Substitutions in a minibinder against an ASCH domain-containing protein

The target was an ASCH domain-containing protein from Morganellaceae.

Target sequence: MSIYINALSILYPAVTNIIEKKKNVEIRSWYPQQIPLYNLLLVENNVYLKNDEDIDMDATAVAIVDVFSINCWTLQDFRNQSDEITLNREWKDNYYMWDIRNVRILNKSFKCYAKKGIYQLEIDKPEMLQYHV

Starting binder sequence: QSSLAARLARFNRHIERLRRTLRRLLKSGSNRRLARRTLKQLRFRQRKRRAGLSGADLVAAYLAWMYDDFDDEDEYEELDPALVAEALSD

All structures and effects on binding described here were computed, not measured.

1. Leu34→Gln and Leu63→Asn were made together in the starting binder, the first parent sequence. Leu34, in helix 2, lay against target Val47 and Asp54, and Leu63, in helix 3, against target Tyr12 and Pro13. The pair ranked worse and was dropped. Gln34 lost Val47 but hydrogen-bonded to the target's Ile55 backbone, while Asn63 stayed in place and hydrogen-bonded to Tyr12. These bonds probably did not repay the loss of hydrophobic surface.

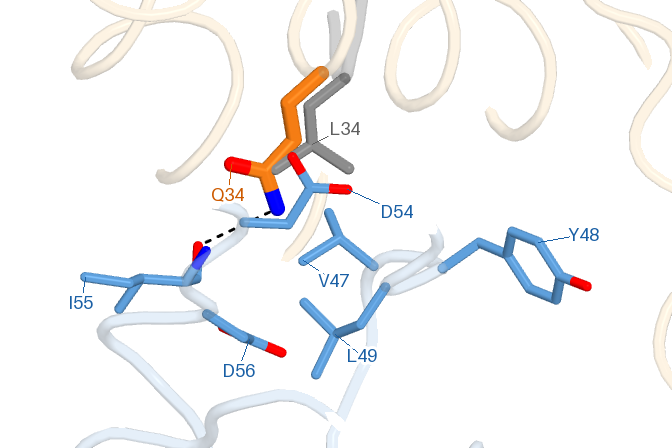
Leu34→Gln, with the old side chain gray, the new one orange and target residues, including Val47, Asp54 and Ile55, blue. Only one of the repeated predictions is pictured each time, with dashes for its possible hydrogen bonds; the text follows the consensus of the predictions, so the two can differ.

2. Leu63→Asn alone replaced the leucine covering target Tyr12 and Pro13. Predicted affinity was far lower. The binder shifted, and Asn63 settled against target Leu87 and Asn88, hydrogen-bonding to the Leu87 backbone. A small amide is a poor partner for tyrosine and proline rings, so helix 3 had likely lost an anchor.

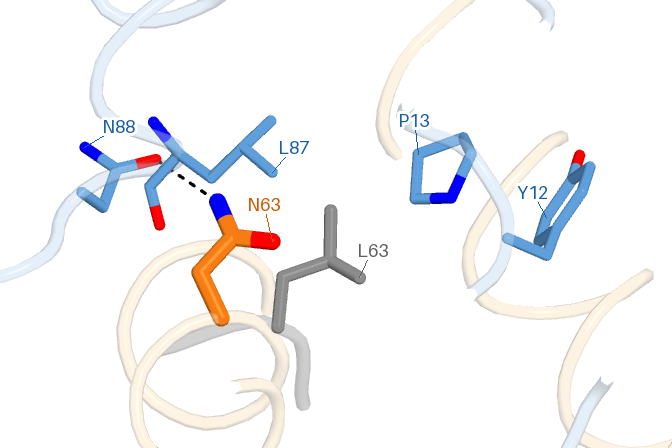
Leu63→Asn with target Tyr12, Pro13, Leu87 and Asn88.

3. Phe11→Leu, in binder helix 1, removed a ring that rested on target Tyr12. The variant ranked far worse. It could not be placed reliably on the target, leaving no new contacts to read. Since leucine is also hydrophobic, the size or flat aromatic face of phenylalanine may have been what mattered.

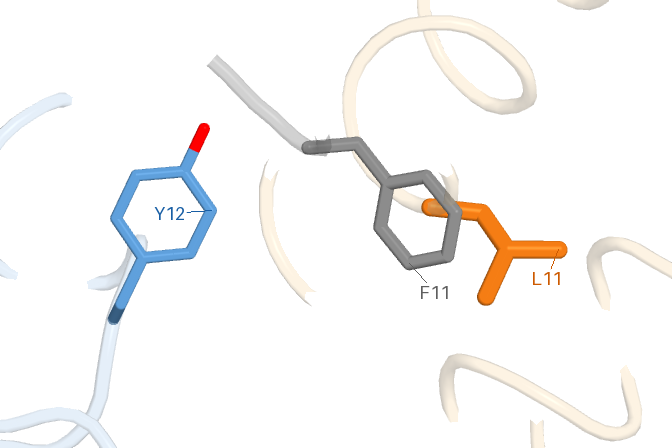
Binder Phe11→Leu with target Tyr12.

4. Met66→Val shortened a helix 3 side chain that leaned on target Leu11. The substitution was predicted to be harmless but brought no gain, so methionine stayed. Val66 only grazed target Leu11 and Tyr48, suggesting that close packing from this position contributed little.

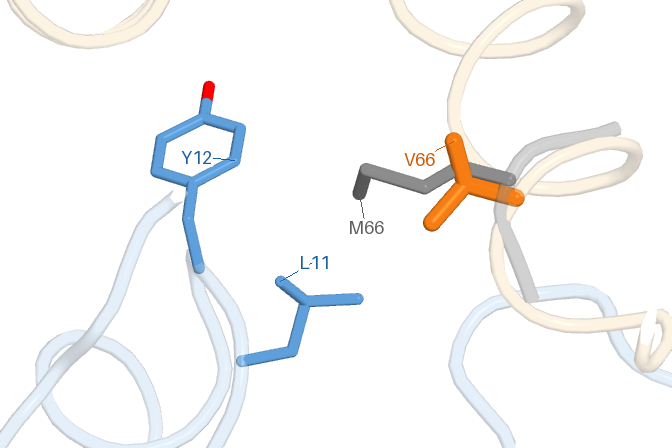
Met66→Val with target Leu11 and Tyr12.

5. Ser30→Lys, at a binder loop position with no lasting target contact, was combined with Leu63→Asn, at the contact with target Tyr12 and Pro13. The modelled interface deteriorated sharply. Lys30 found no partner, and in a shifted pose Asn63 hydrogen-bonded to the backbone of target Asn88 and Arg89. Given step 2, losing the leucine was probably enough to explain the result.

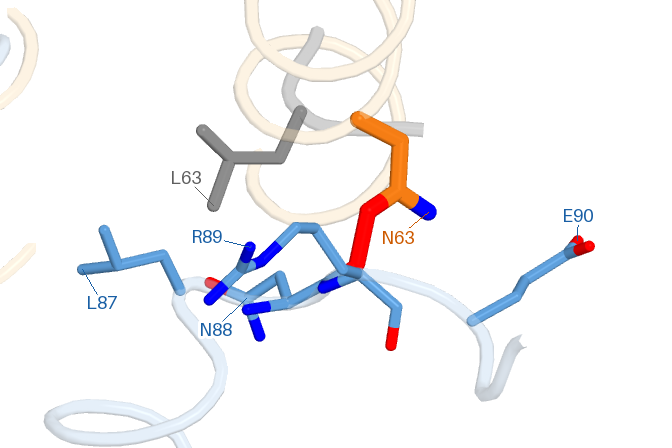
Leu63→Asn with target Leu87, Asn88, Arg89 and Glu90, the old binder overlaid on the new pose.

6. Ala60→Trp and Met66→Val changed two helix 3 residues, the first just brushing target Asn88 and the second resting on target Leu11. Together they were predicted to impair binding severely. Trp60 met target Leu87, Val66 hardly reached Leu11, and binder Phe11 lost target Tyr12. Because Val66 alone had been tolerated, suspicion fell on the tryptophan, whose bulk may have disturbed the neighboring packing.

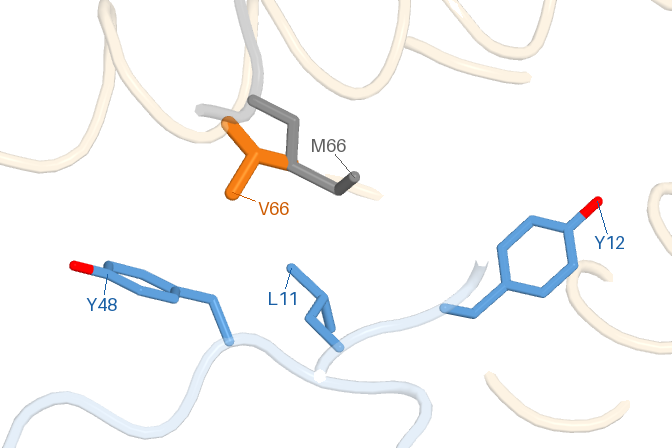
Met66→Val with target Leu11, Tyr12 and Tyr48.

7. Leu63→Asn was paired with Asp71→Glu. The leucine sat on target Tyr12 and Pro13, while Asp71, in the loop after helix 3, skimmed target Lys50. This design ranked far worse. Asn63 turned to the target's Leu87 backbone, and binder Tyr67 lost its hydrogen bond to the Tyr12 backbone. Glu71 still scarcely reached Lys50, leaving the asparagine as the likely cause.

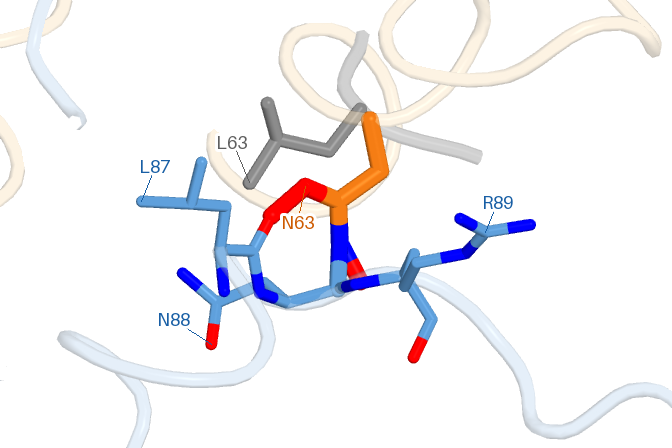
Leu63→Asn with target Leu87, Asn88 and Arg89, the old binder overlaid on the new pose.

8. Tyr67→Asn replaced a helix 3 residue that hydrogen-bonded to the backbone of target Leu11 and Tyr12 and lay against target Leu11 and Leu87. Predicted affinity fell steeply. Asn67 bonded to target Arg89 instead, the pose moved, and binder Phe11 came off Tyr12. Asparagine is polar but probably lacked the reach and ring surface needed to do both of tyrosine's jobs.

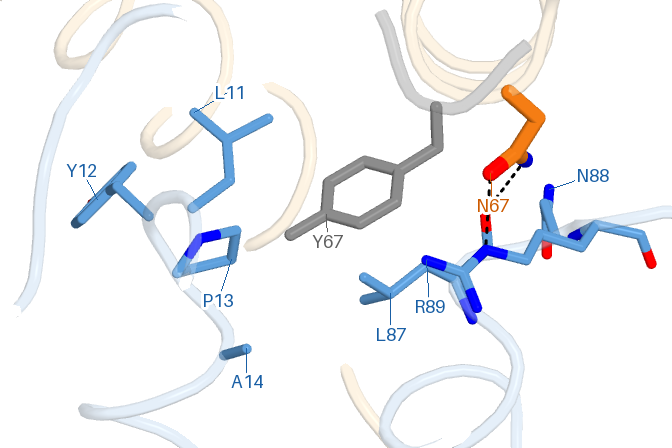
Tyr67→Asn among target residues including Leu11, Tyr12, Leu87 and Arg89.

9. Gln1→Phe and Arg33→His altered two marginal contacts, one from the binder's N-terminus to target Lys22 and one from helix 2 to target Asn51 and Glu53. The modelled interface deteriorated greatly. Phe1 remained peripheral, and His33 hydrogen-bonded to target Asn51 and Asp54. However, binder Ser2, Arg10 and Phe11 lost target Glu20, Thr16 and Tyr12, respectively. Those losses may have outweighed the new bonds, though neither substitution could be singled out.

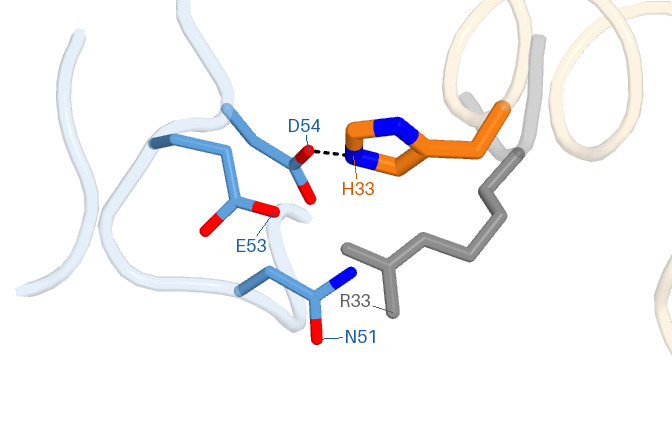
Arg33→His with target Asn51, Glu53 and Asp54.

10. Arg33→His was combined with Gln41→Arg, also in helix 2. Arg33 lightly touched target Asn51 and Glu53, whereas Gln41 hydrogen-bonded to the backbone of target Asn46 and Tyr48. The pair ranked far worse, and no dependable pose emerged. Glutamine's side chain both donates and accepts hydrogen bonds while arginine's only donates, a possible mismatch here, but His33 could also have been responsible.

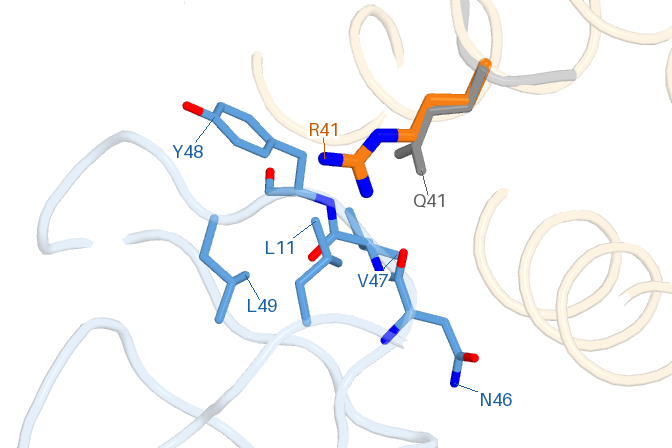
Gln41→Arg near target Asn46, Val47 and Tyr48, the variant overlaid on the earlier design's pose.

11. Asp71→Glu alone lengthened the binder loop residue that skimmed target Lys50. Predicted affinity was essentially unchanged, and the substitution was not kept. Glu71 formed a salt bridge with Lys50, perhaps too exposed to water to add much. This supported attributing the decline in step 7 to Asn63.

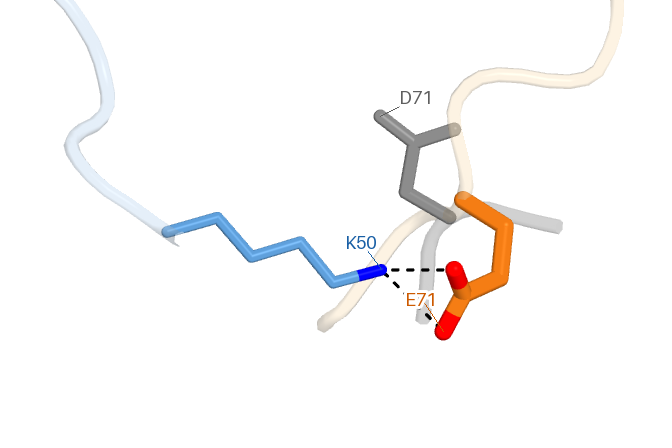
Asp71→Glu with target Lys50.

12. Asp71→Asn removed the binder's charge at that same faint contact with target Lys50. The variant ranked level with the parent sequence, which was retained. Asn71 had no stable partner, and binder Gln41 lost its bond to the target's Tyr48 backbone. Charge at position 71 therefore seemed to matter little.

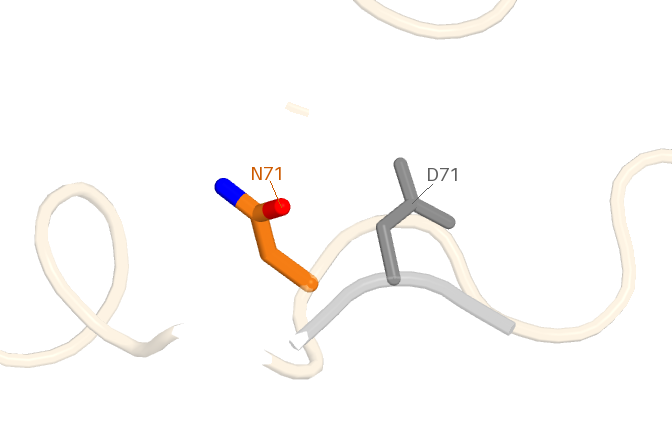
Asp71→Asn, the old binder overlaid on the new pose, with no target residue near enough to draw.

13. Asp68→Lys reversed the charge of a helix 3 residue that had no persistent target contact. The substitution was predicted to be helpful and entered the parent sequence. Lys68 lay against target Glu90, and neighboring binder Tyr67 gained contact with target Pro13. A long, positive side chain plausibly suited the nearby glutamate better than another acid did, although no salt bridge was seen.

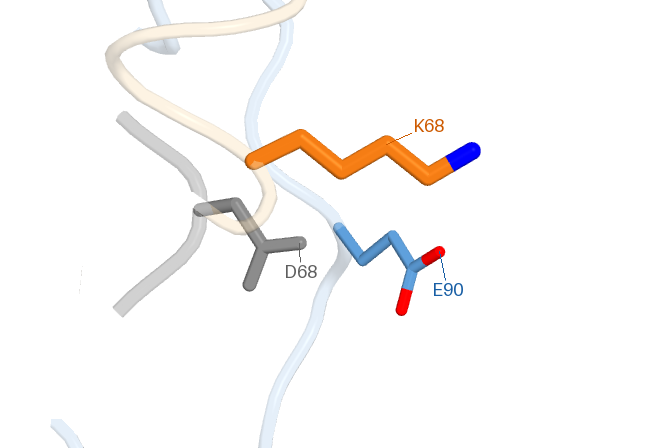
Asp68→Lys with target Glu90.

14. Arg19→Lys changed a helix 1 residue with no regular partner on the target. It was predicted to be neutral and was not adopted. Lys19 also stayed free, as might be expected when the same charge is kept outside the interface.

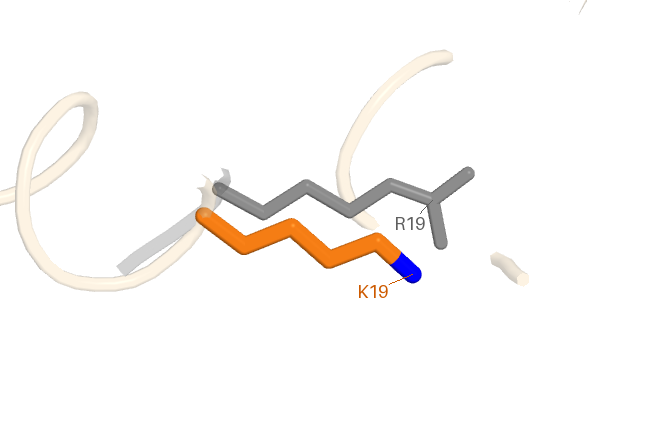
Arg19→Lys, with no target residue close enough to show.

15. Leu34→Phe and Leu63→Ile replaced the binder leucines that met target Val47 and Asp54, and target Tyr12 and Pro13, respectively. The modelled interface improved, and both joined Lys68 in the parent sequence. Phe34 kept the old contacts and added target Leu49 and Ile55, while Ile63 preserved the packing on both rings. Binder Arg37 and Gln41 also reached Val47, though binder Thr21 left it. Broader hydrophobic coverage by Phe34 was a plausible reason, but neither substitution was tested alone.

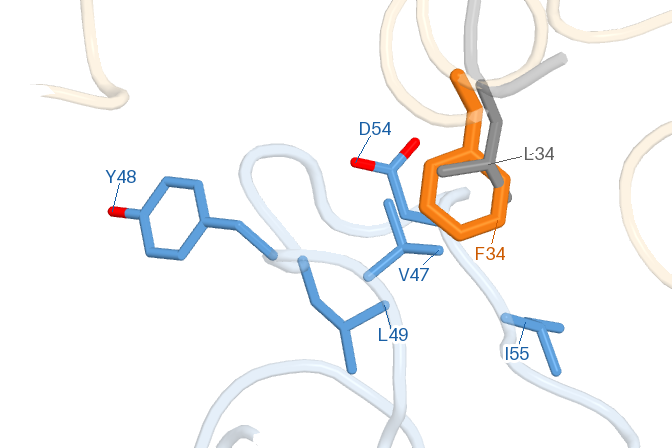
Leu34→Phe with target Val47, Tyr48, Leu49, Asp54 and Ile55.

16. Asp72→Asn neutralized a binder loop residue at the edge of target Lys50. The ranking hardly moved, so aspartate remained. Asn72 made no lasting contact, although nearby binder Phe70 gained one with target Leu11. Like the charge at position 71, this one appeared dispensable.

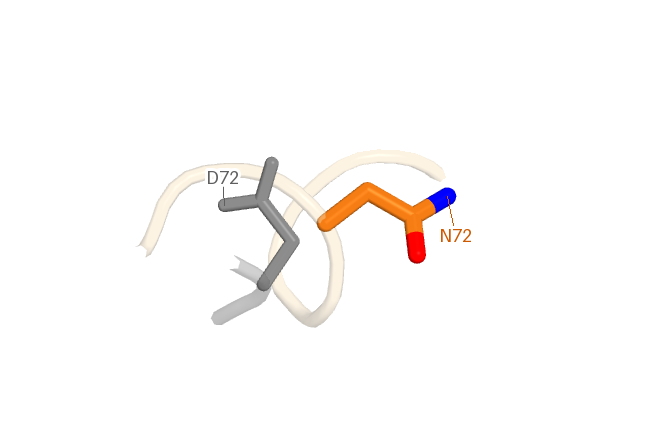
Asp72→Asn, with no target residue within drawing range.

17. Asn31→His replaced a binder loop residue that hydrogen-bonded to target Asp54 and the backbone of target Glu53. Predicted affinity stayed about the same, and the parent sequence stood. His31 gave up both bonds and merely brushed Glu53, while binder Arg10 regained target Thr16. Either the bonds were worth little or the regained contact offset them.

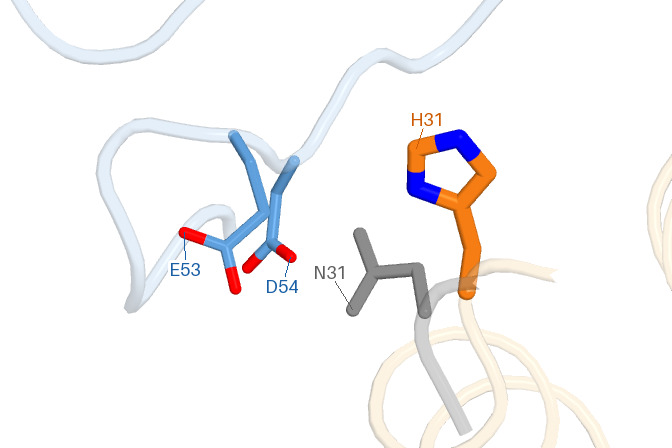
Asn31→His with target Glu53 and Asp54.

18. Ile63→Asn was made with Asp71→Glu. Binder Ile63 covered target Tyr12 and Pro13, and Asp71 lay loosely near target Lys50 and Lys92. The combination was predicted to be very harmful and was discarded. Asn63 kept only Pro13, Glu71 made a backbone hydrogen bond to Lys50, and binder helix 2 lost contacts with target Asn46 and Val47. As Glu71 had been neutral earlier, the polar residue at 63 was again the likely cause.

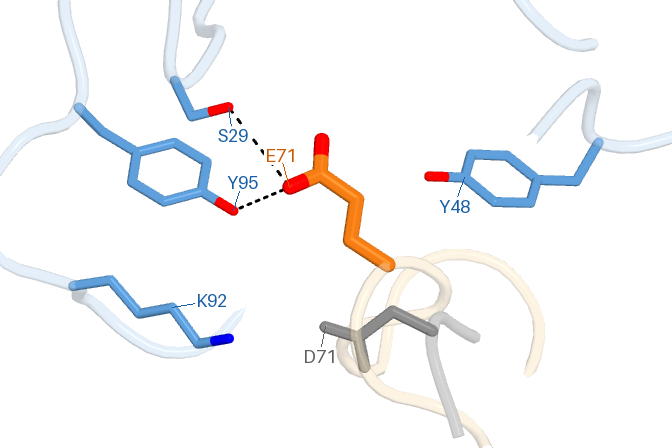
Asp71→Glu with target Ser29, Tyr48, Lys92 and Tyr95.

19. Ser30→Lys and Leu83→Glu added charges at two binder loop positions, neither in sustained contact with the target. The design ranked about equal to the parent sequence and was not carried forward. Neither new residue engaged the target, which probably explained the lack of effect.

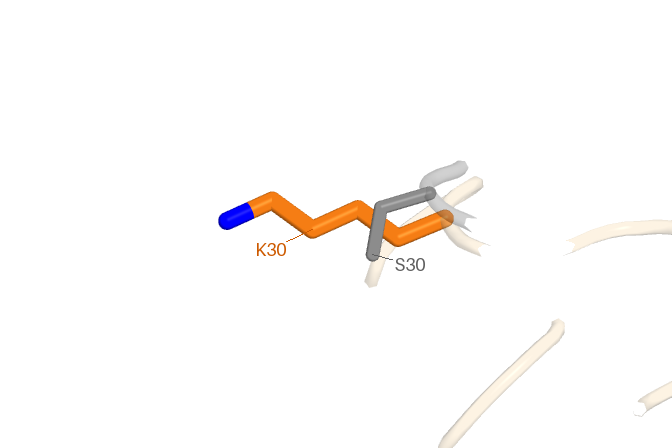
Ser30→Lys, with no target residue near enough to appear.

The best design came from step 15. It carried Leu34→Phe, Leu63→Ile and Asp68→Lys, ranked better than the start and had a confidently predicted interface.

Final binder sequence: QSSLAARLARFNRHIERLRRTLRRLLKSGSNRRFARRTLKQLRFRQRKRRAGLSGADLVAAYIAWMYKDFDDEDEYEELDPALVAEALSD

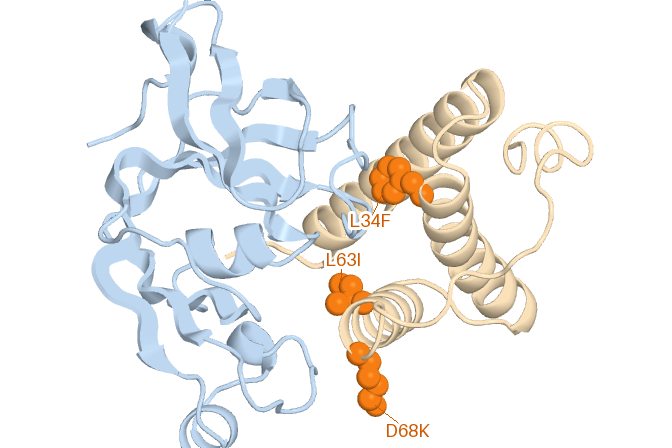
The final complex, with the target pale blue, the binder pale orange and side chains that differ from the start as orange spheres.

The predictions favored a binder that covered two largely hydrophobic patches. Around target Leu11, Tyr12 and Pro13, they favored an aromatic ring at binder position 11, leucine or isoleucine at 63, and a tyrosine at 67 that could both pack and reach the target backbone. Lysine was preferred to aspartate at binder position 68, near target Glu90. Around target Val47, Leu49 and Ile55, they favored a large hydrophobic residue at binder position 34, with phenylalanine ranking best in combination with Ile63. The best model also kept hydrogen bonds from binder His14 and Gln41 to target Asn46, and helix 1 arginines beside target Asp58, although none of these was tested individually.

The predictions argued most consistently against asparagine at binder position 63, and also against removing the rings at 11 or 67. The combinations containing Trp60, or His33 with Phe1 or Arg41, were disfavored too. Substitutions tried at binder positions 19, 30, 31, 66, 71, 72 and 83 could be tolerated without gain. Throughout, new polar contacts did not appear to compensate for lost packing around target Tyr12.